Q: What surface of the target does the binder cover?

A: The binder, a nanobody, covers helices and neighboring loops of a tetratricopeptide repeat protein from Synechococcales, where leucines and valines lie among charged residues. All structures and binding outcomes here are computed, not measured.

Q: The target sequence is: MSRDDCLREVTLDRLEEQIAVCDKVVAAYPDDPGPRNERYLLHSLAGNDEQACEDLREALRLAERLPEDELDAQLRSDLEVRRELCAEGPLTSPPTPPAPSP

The starting nanobody is: QVQLQESGGGLVQTGGSLRLSCKASGRNIKLVEAAWSRQAPGKQREFVASILVVTGTTYYSGSVKGRFTVSRDNAKETVYLQMNDLKPEDSAVYYCAAYILVEDDDGTMIKNYWGRGTQVTVSS

This is the structural model for those sequences.
């Protein structure tokens, strides 16, 4: 199993299967923030908001413990953007547009 | 080759409006999630707004909620940030980041991309 398997061969209509793959990746690399940051995305897409935010918070804790040269620059930037997403509670639904506006 | 590019920045008066665009270009791509962040000189980069493009779910930072709106144009693989009632403290370089589903000969994968940023300056 590869560190990169969380977001490989993704099918958006079978997210539970991909989450199960990513569960194994997270278990194999428990100190790597990458797989948890990726499982956050899978859970968010599946509507699993609590599990998504658990993964994000742990990814942030893990990233803070790593030396700068061990944290991928793209992952660092992604975590900076995501840092606030779970601070204020669960995801909110977008407003429904009024019909027949377009 | 997949690229992500912001546009639409500029100079505007306090109380004014701007619309930023973040366009994904490449073959066989689909935006999955996009986020806007910003960085002013001497400050840390901060989250502005995001959209799970596939589901339509949106998030806003407290500082922009009610003034900014994120949206998507499915046909153009583009997300927008509509910024209304702009204030001098909104002045910053605005960055777009996205997770993009990419289908190529090696398979299908979701990858993370960043744009180069676009400057927004709000004068008093």
């Amino acid at each position: 199993m590869s560190r990169d398997d969380c977001l490989r061969e993704v099918t958006l209509d079978r997210l539970e299967e991909q989450i199960a793959v990513c569960d194994k990746v997270v278990a194999a690399y428990p100190d790597d923030p990458g797989p948890r940051n990726e499982r956050y995305l899978l859970h968010s897409l599946a509507g699993n908001d609590e599990q998504a935010c658990e993964d994000l918070r742990e990814a942030l804790r893990l990233a803070e413990r790593l030396p700068e040269d061990e944290l991928d620059a793209q992952l660092r930037s992604d975590l900076e953007v995501r840092r606030e997403l779970c601070a204020e509670g669960p995801l909110t639904s977008p407003p429904t547009p009024p019909a027949p506006s377009p | 080759q997949v690229q992500l590019q912001e546009s639409g920045g500029g100079l505007v008066q306090t109380g004014g409006s701007l619309r930023l665009s973040c366009k994904a270009s490449g073959r066989n791509i689909k935006l999955v999630e996009a986020a806007w962040s910003r960085q002013a000189p001497g400050k840390q980069r901060e989250f502005v707004a995001s959209i799970l493009v596939v589901t339509g779910t949106t998030y806003y930072s407290g500082s922009v909620k009610g003034r900014f709106t994120v949206s998507r144009d499915n046909a153009k693989e583009t997300v927008y940030l509509q910024m209304n009632d702009l204030k001098p403290e909104d002045s910053a370089v605005y960055y777009c980041a996205a997770y993009i589903l990419v289908e190529d000969d090696d398979g299908t994968m979701i990858k993370n991309y960043w744009g180069r940023g676009t400057q927004v300056t709000v004068s008093s």

Where do they meet?

A: Numbering runs sequentially along each chain, without an antibody scheme. CDR1 and CDR2 cover target Leu41 and Leu45, CDR3 follows the target's Leu7 to Val10 stretch, and the framework meets target Val81. Mutations are always in the binder, each round starting from the parent sequence, the best design so far.

Q: Thr58 grazes target Thr92, Tyr59 contacts target Leu85 and Leu91, and Ile110 lies against target Leu7 and Val10. True or false: T58I+Y59R+I110V would outperform the parent sequence.

A: False, it is predicted to do far worse. No reliable pose emerges, so contacts cannot explain why.

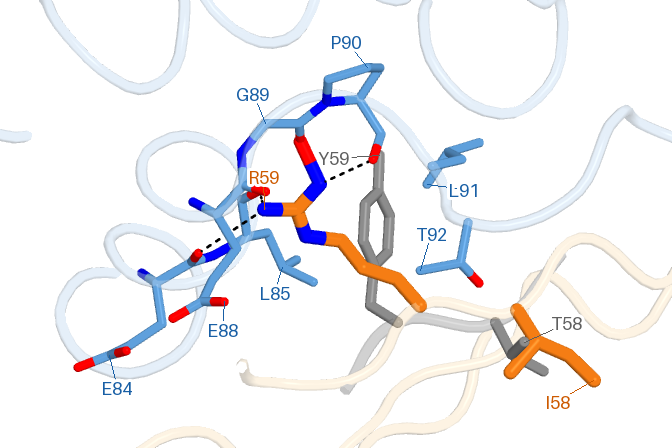
Y59R and T58I near target Leu85 and Leu91, with old side chains gray, new ones orange and target residues blue. These views use one predicted model apiece and draw its polar contacts as dashes; some don't hold up in repeat predictions, and the text doesn't count them.

Q: Y59D+N112Y+Y113H changes Tyr59 and two CDR3 residues touching target Gln74. Would binding remain the same?

A: No, predicted binding falls sharply. Tyr112 adds contact with target Asp78, but Asp59 loses target Leu91. A carboxylate may be a poor neighbor for target Leu85.

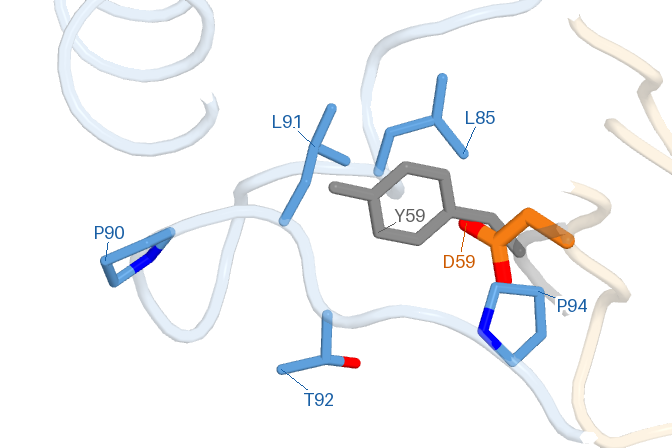
Y59D beside target Leu85 and Leu91.

Q: Lys30 rests on target Leu12, Thr57 grazes target Thr92, and Thr108 pairs backbones with target Glu9. Is K30R+T57K+T108D likely to be harmful?

A: No, it is predicted to help, and becomes the parent sequence. Arg30 keeps its contact, Lys57 forms a salt bridge with target Asp49, and Asp108 extends the pairing to target Val10. Either addition could contribute.

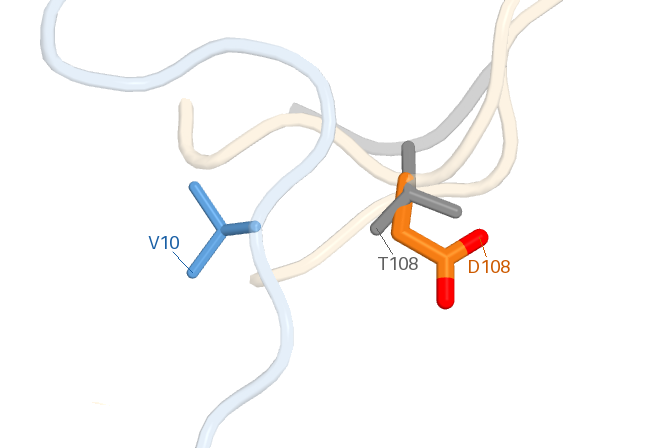
T108D beside target Val10.

Q: K57H+L101A+D106E replaces that lysine, Leu101 on target Leu12, and Asp106, which skims target Arg8. Does binding improve?

A: No, modelled binding declines steeply. The pose shifts and none of the new residues holds a steady contact. Losing the salt bridge and hydrophobic cover together may be the cause.

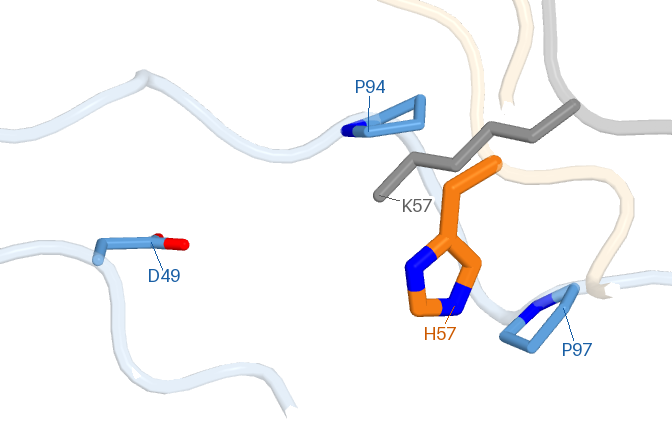
K57H near target Asp49 and Pro94.

Q: Ile110 sits on target Leu7 and Val10, while Asn112 now only brushes target Gln74 and Asp78. Is I110M+N112D harmful or helpful?

A: Harmful, by prediction. Met110 reaches target Leu41, and Asp112 bridges to target Arg82 but lies near target Asp78. That repulsion may explain why the pose shifts and binder Tyr99 leaves target Asp78.

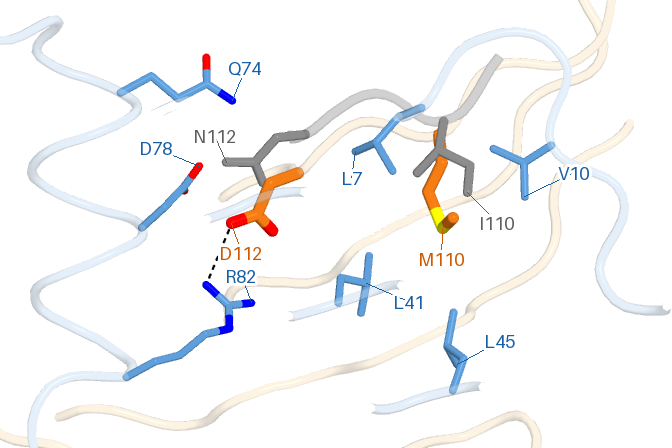
I110M+N112D among target Leu7, Leu41, Asp78 and Arg82.

Q: Tyr59 touches target Leu85, Leu101 meets target Leu12, and Asp106 skims target Arg8. With Y59I+L101Y+D106N, would the binder hold more firmly?

A: No, it is expected to hold less firmly. Ile59 retains its partner, but binder Tyr101 and Arg30 both lose target Leu12, plausibly leaving it exposed.

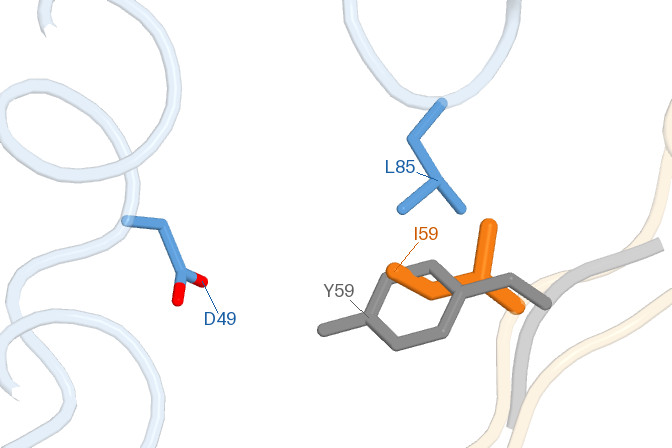
Y59I near target Asp49 and Leu85.

Q: A35V+V54W+L101F alters Ala35, barely reaching target Val81, Val54 on target Leu45, and Leu101 again. True or false: it would outperform the parent sequence.

A: True, as predicted, and it is carried forward. In a shifted pose, Val35 and Phe101 make only light contact, while CDR2's Trp54 spans target Leu12 and Leu45. Its broad ring may replace the cover that binder positions 30 and 101 give up.

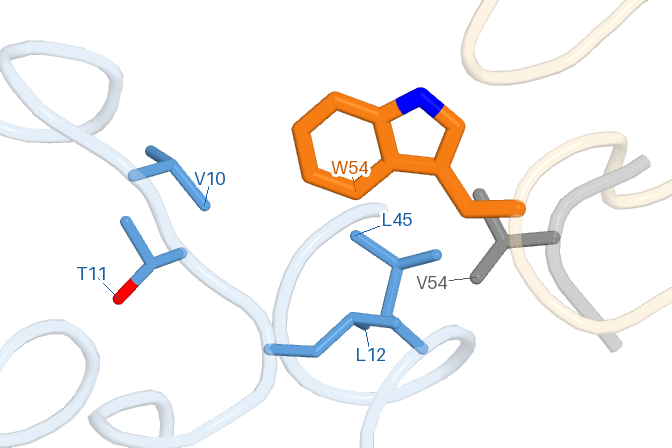
V54W beside target Leu12 and Leu45.

Q: Val32 rests on target Leu41 and Leu45, while Phe101 and Gly107 graze target Val10 and Glu9, respectively. Would V32L+F101Y+G107E leave binding unchanged?

A: No, computed binding decreases, although Tyr101 hydrogen-bonds to target Val10 and Glu107 pairs with target Arg8. Leu32 trades target Leu41 for Leu12, perhaps a poorer fit.

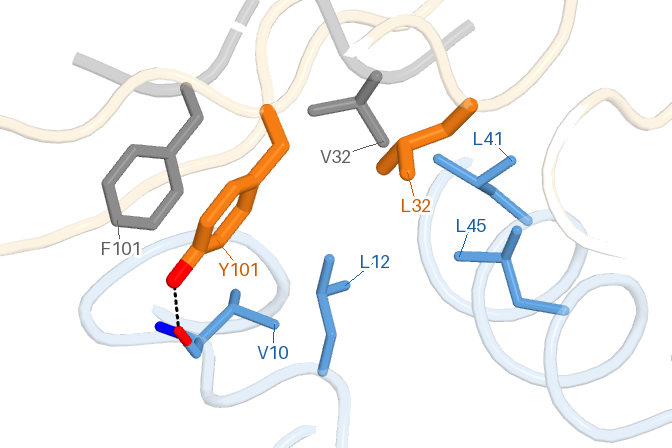
V32L and F101Y among target Val10, Leu12, Leu41 and Leu45.

Q: Val35 brushes target Val81 and Arg82. Tyr99 contacts target Leu7, Leu41 and Arg82 and hydrogen-bonds to target Asn37. Is V35A+Y99F likely to hurt?

A: No, it is predicted to be beneficial, and becomes the parent sequence. Ala35 returns, Phe99 keeps both leucines, and binder Asn112 takes over the bond to target Asn37. The hydroxyl seems dispensable, though neither mutation is tested alone.

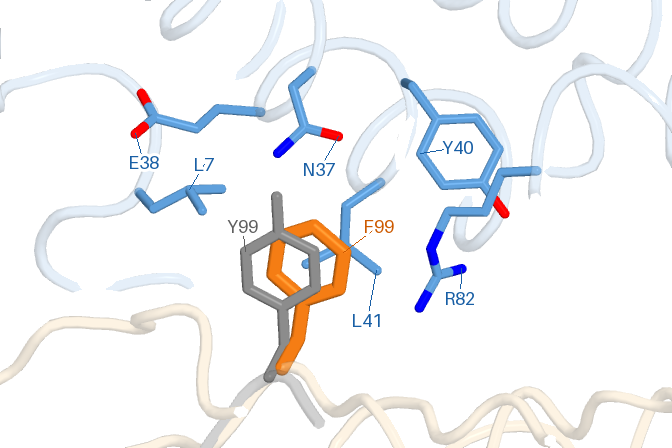
Y99F among target Leu7, Asn37 and Leu41.

Q: Thr58 grazes target Ser93, Tyr59 covers target Leu85, and Asn112 holds that new bond. Does T58G+Y59W+N112L improve binding?

A: No, predicted binding drops greatly. Trp59 stays on its leucine, but Leu112 lies against target Ser77 and Val81 in a shifted pose. Its inability to replace asparagine's hydrogen bond may matter.

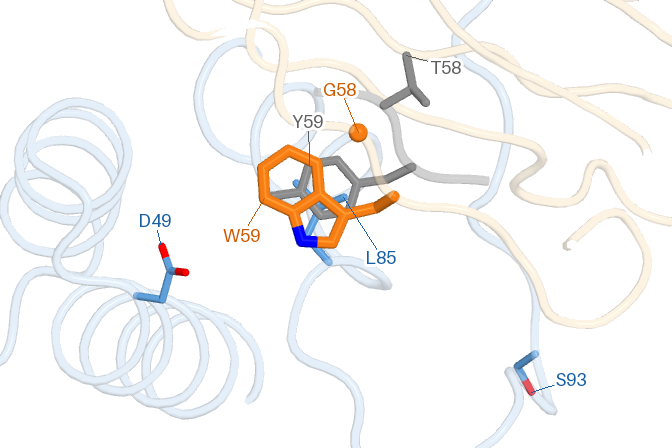
Y59W and T58G near target Leu85 and Ser93.

Q: Ser50 lightly touches target Leu85, which Tyr59 covers, and Gly107 skims target Glu9. Is S50N+Y59F+G107P harmful or helpful?

A: Harmful, the prediction suggests. Asn50 and Phe59 contact target Leu85, and Pro107 meets target Arg8. Hydrogen bonds lost with target Glu84 and Asn37 may outweigh that packing.

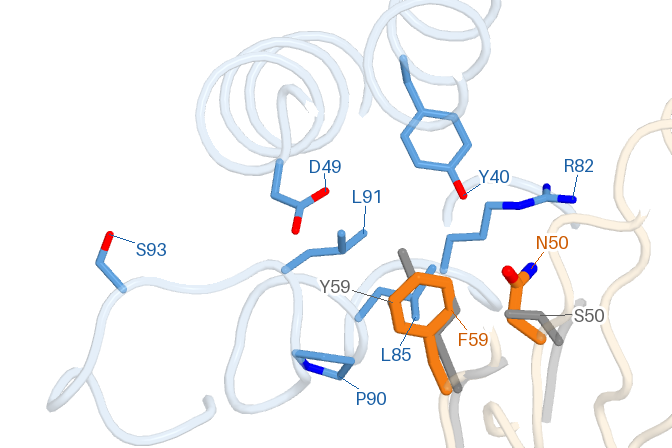
Y59F and S50N near target Tyr40 and Leu85.

Q: Ser50 and Thr58 have those same light contacts, and Asp108 pairs backbones with target Glu9. Would S50F+T58A+D108E give a firmer hold?

A: No, the modelled hold is weaker. Glu108 preserves the pairing, while Phe50 settles on target Tyr40 and Leu85, apparently displacing binder Tyr59.

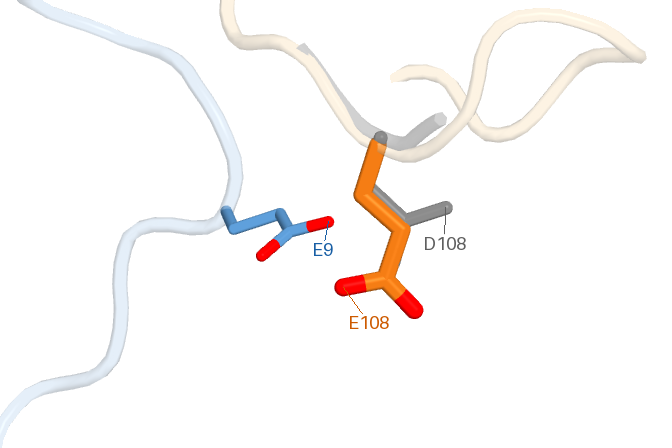
D108E beside target Glu9.

Q: Ala35 grazes target Arg82, Lys57 bridges to target Asp49, and Asp108 adjoins target Glu9. True or false: A35T+K57H+D108Y would beat the parent sequence.

A: False, they roughly tie in prediction, so the parent stays. Thr35 hydrogen-bonds to target Arg82, His57 swaps the bridge for target Pro95, and Tyr108 keeps the pairing. Gains and losses may cancel.

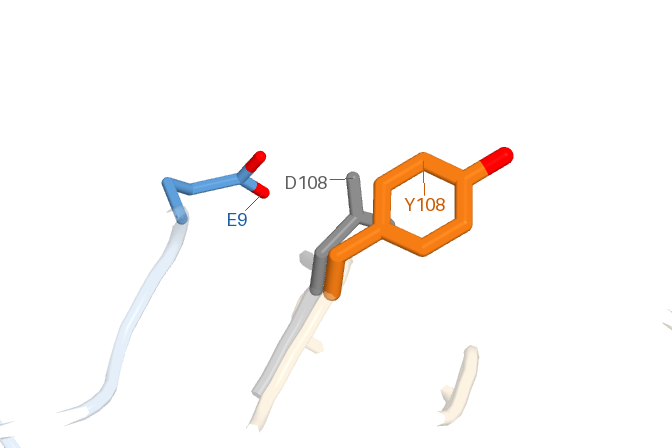
D108Y beside target Glu9.

Q: Val32 covers target Leu41 and Leu45, and Ala97 scarcely reaches target Asp78 and Arg82. With V32P+A97R, would binding stay the same?

A: No, it is expected to fall markedly. Arg97 gains a salt bridge with target Asp78, but Pro32 largely loses its leucines and the framework leaves target Val81. The bridge probably cannot repay that lost packing.

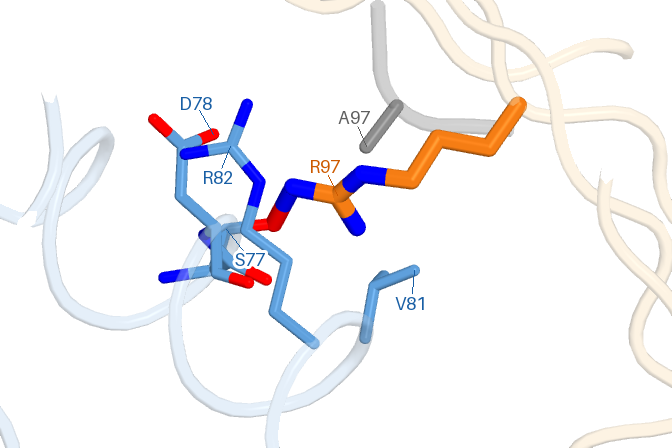
A97R among target Ser77, Asp78 and Val81.

Q: Ser50 brushes target Leu85, Lys57 pairs with target Asp49, and Phe99 joins target Leu7 and Leu41. Is S50L+K57P+F99L likely to be harmful?

A: Yes, severely so in prediction. Leu50 gains packing, but Pro57 loses the bridge, Leu99 misses target Leu7, and the pose shifts. Proline may also distort CDR2.

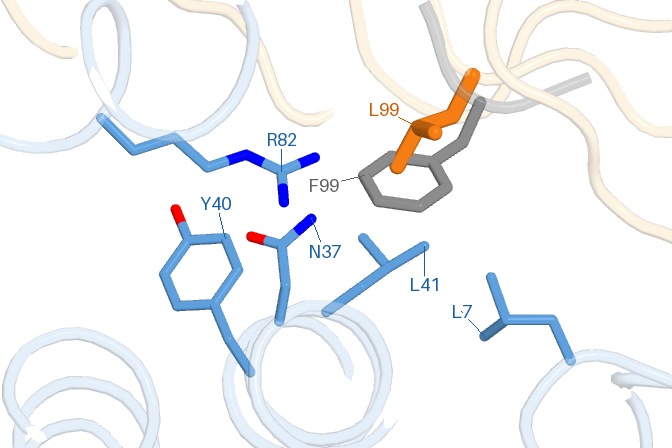
F99L near target Leu7 and Leu41.

Q: Asp108 lies along target Glu9, and Met109 against target Asp4 and Arg8. Does D108L+M109R improve on the parent sequence?

A: No, predicted binding is on a par, and the parent stays. Leu108 keeps the backbone pairing. Arg109 bridges to target Asp4 but approaches target Arg8, so attraction and repulsion may balance.

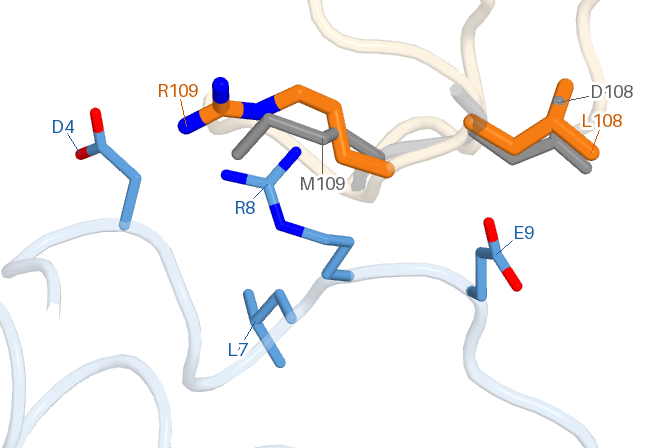
M109R and D108L near target Asp4, Arg8 and Glu9.

Q: Ser50 skims target Leu85, Asp106 has no steady partner, and Gly107 grazes target Glu9. Is S50P+D106W+G107S harmful or helpful?

A: Very harmful, according to the prediction. There is no dependable pose to explain it, though proline might disrupt the strand entering CDR2.

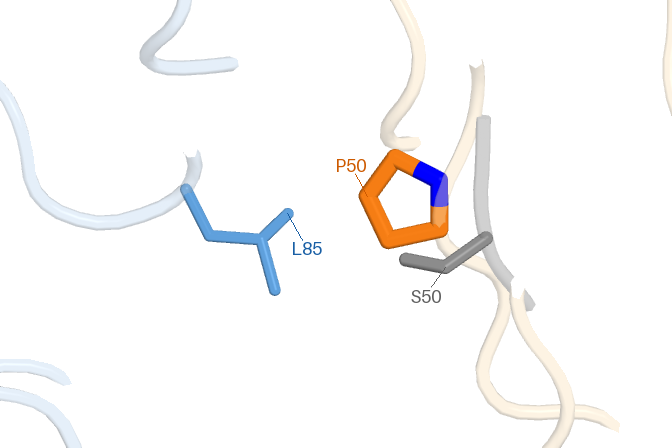
S50P near target Leu85, with the variant laid onto the parent's pose.

Q: Leu52 touches target Ser44, Ile110 contacts target Leu7, Val10 and Leu41, and Asn112 bonds to target Asn37. Would L52Y+I110H+N112H hold more firmly?

A: No, the computed hold is far weaker. The pose is too uncertain to interpret, although three bulkier residues could crowd the interface.

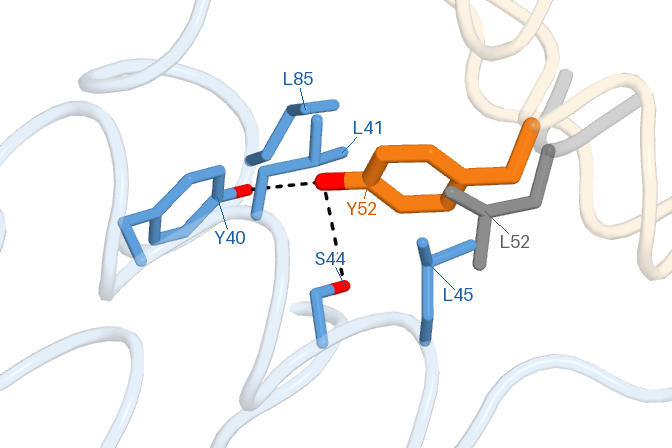
L52Y near target Tyr40, Ser44 and Leu45.

Q: Which design comes out best overall?

A: The one carrying K30R+V54W+T57K+Y99F+L101F+T108D, predicted to bind far better than the start, with a confidently modelled interface.

Its sequence is: QVQLQESGGGLVQTGGSLRLSCKASGRNIRLVEAAWSRQAPGKQREFVASILVWTGKTYYSGSVKGRFTVSRDNAKETVYLQMNDLKPEDSAVYYCAAFIFVEDDDGDMIKNYWGRGTQVTVSS

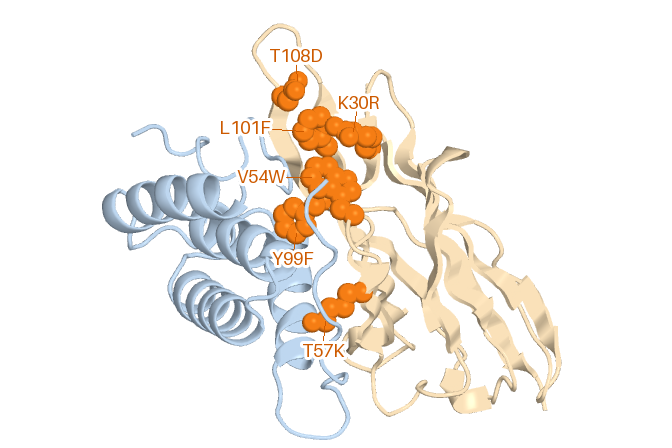
The final complex, with target pale blue, binder pale orange and side chains differing from the start as orange spheres.

Q: What does this target want from a binder?

A: The predictions favor hydrophobic cover for its leucines: compact Val32, broad Trp54, aromatic Phe99 and branched Ile110 over target Leu7, Leu12, Leu41 and Leu45, with binder Phe47 and Tyr59 on target Leu85. Around these, they favor complementary polar partners: binder Glu33 with target Arg82, Asn112 with target Asn37, and Lys57 with target Asp49, though that last bridge appears replaceable. CDR3 pairs its backbone with target Leu7 and Glu9, which probably explains why binder position 108 accepts varied side chains.

The predictions disfavor replacing binder Val32, Ser50, Tyr59, Ile110 or Asn112, adding prolines, or gaining a salt bridge at the expense of hydrophobic packing. Because the mutations come in groups, each of these preferences remains an inference.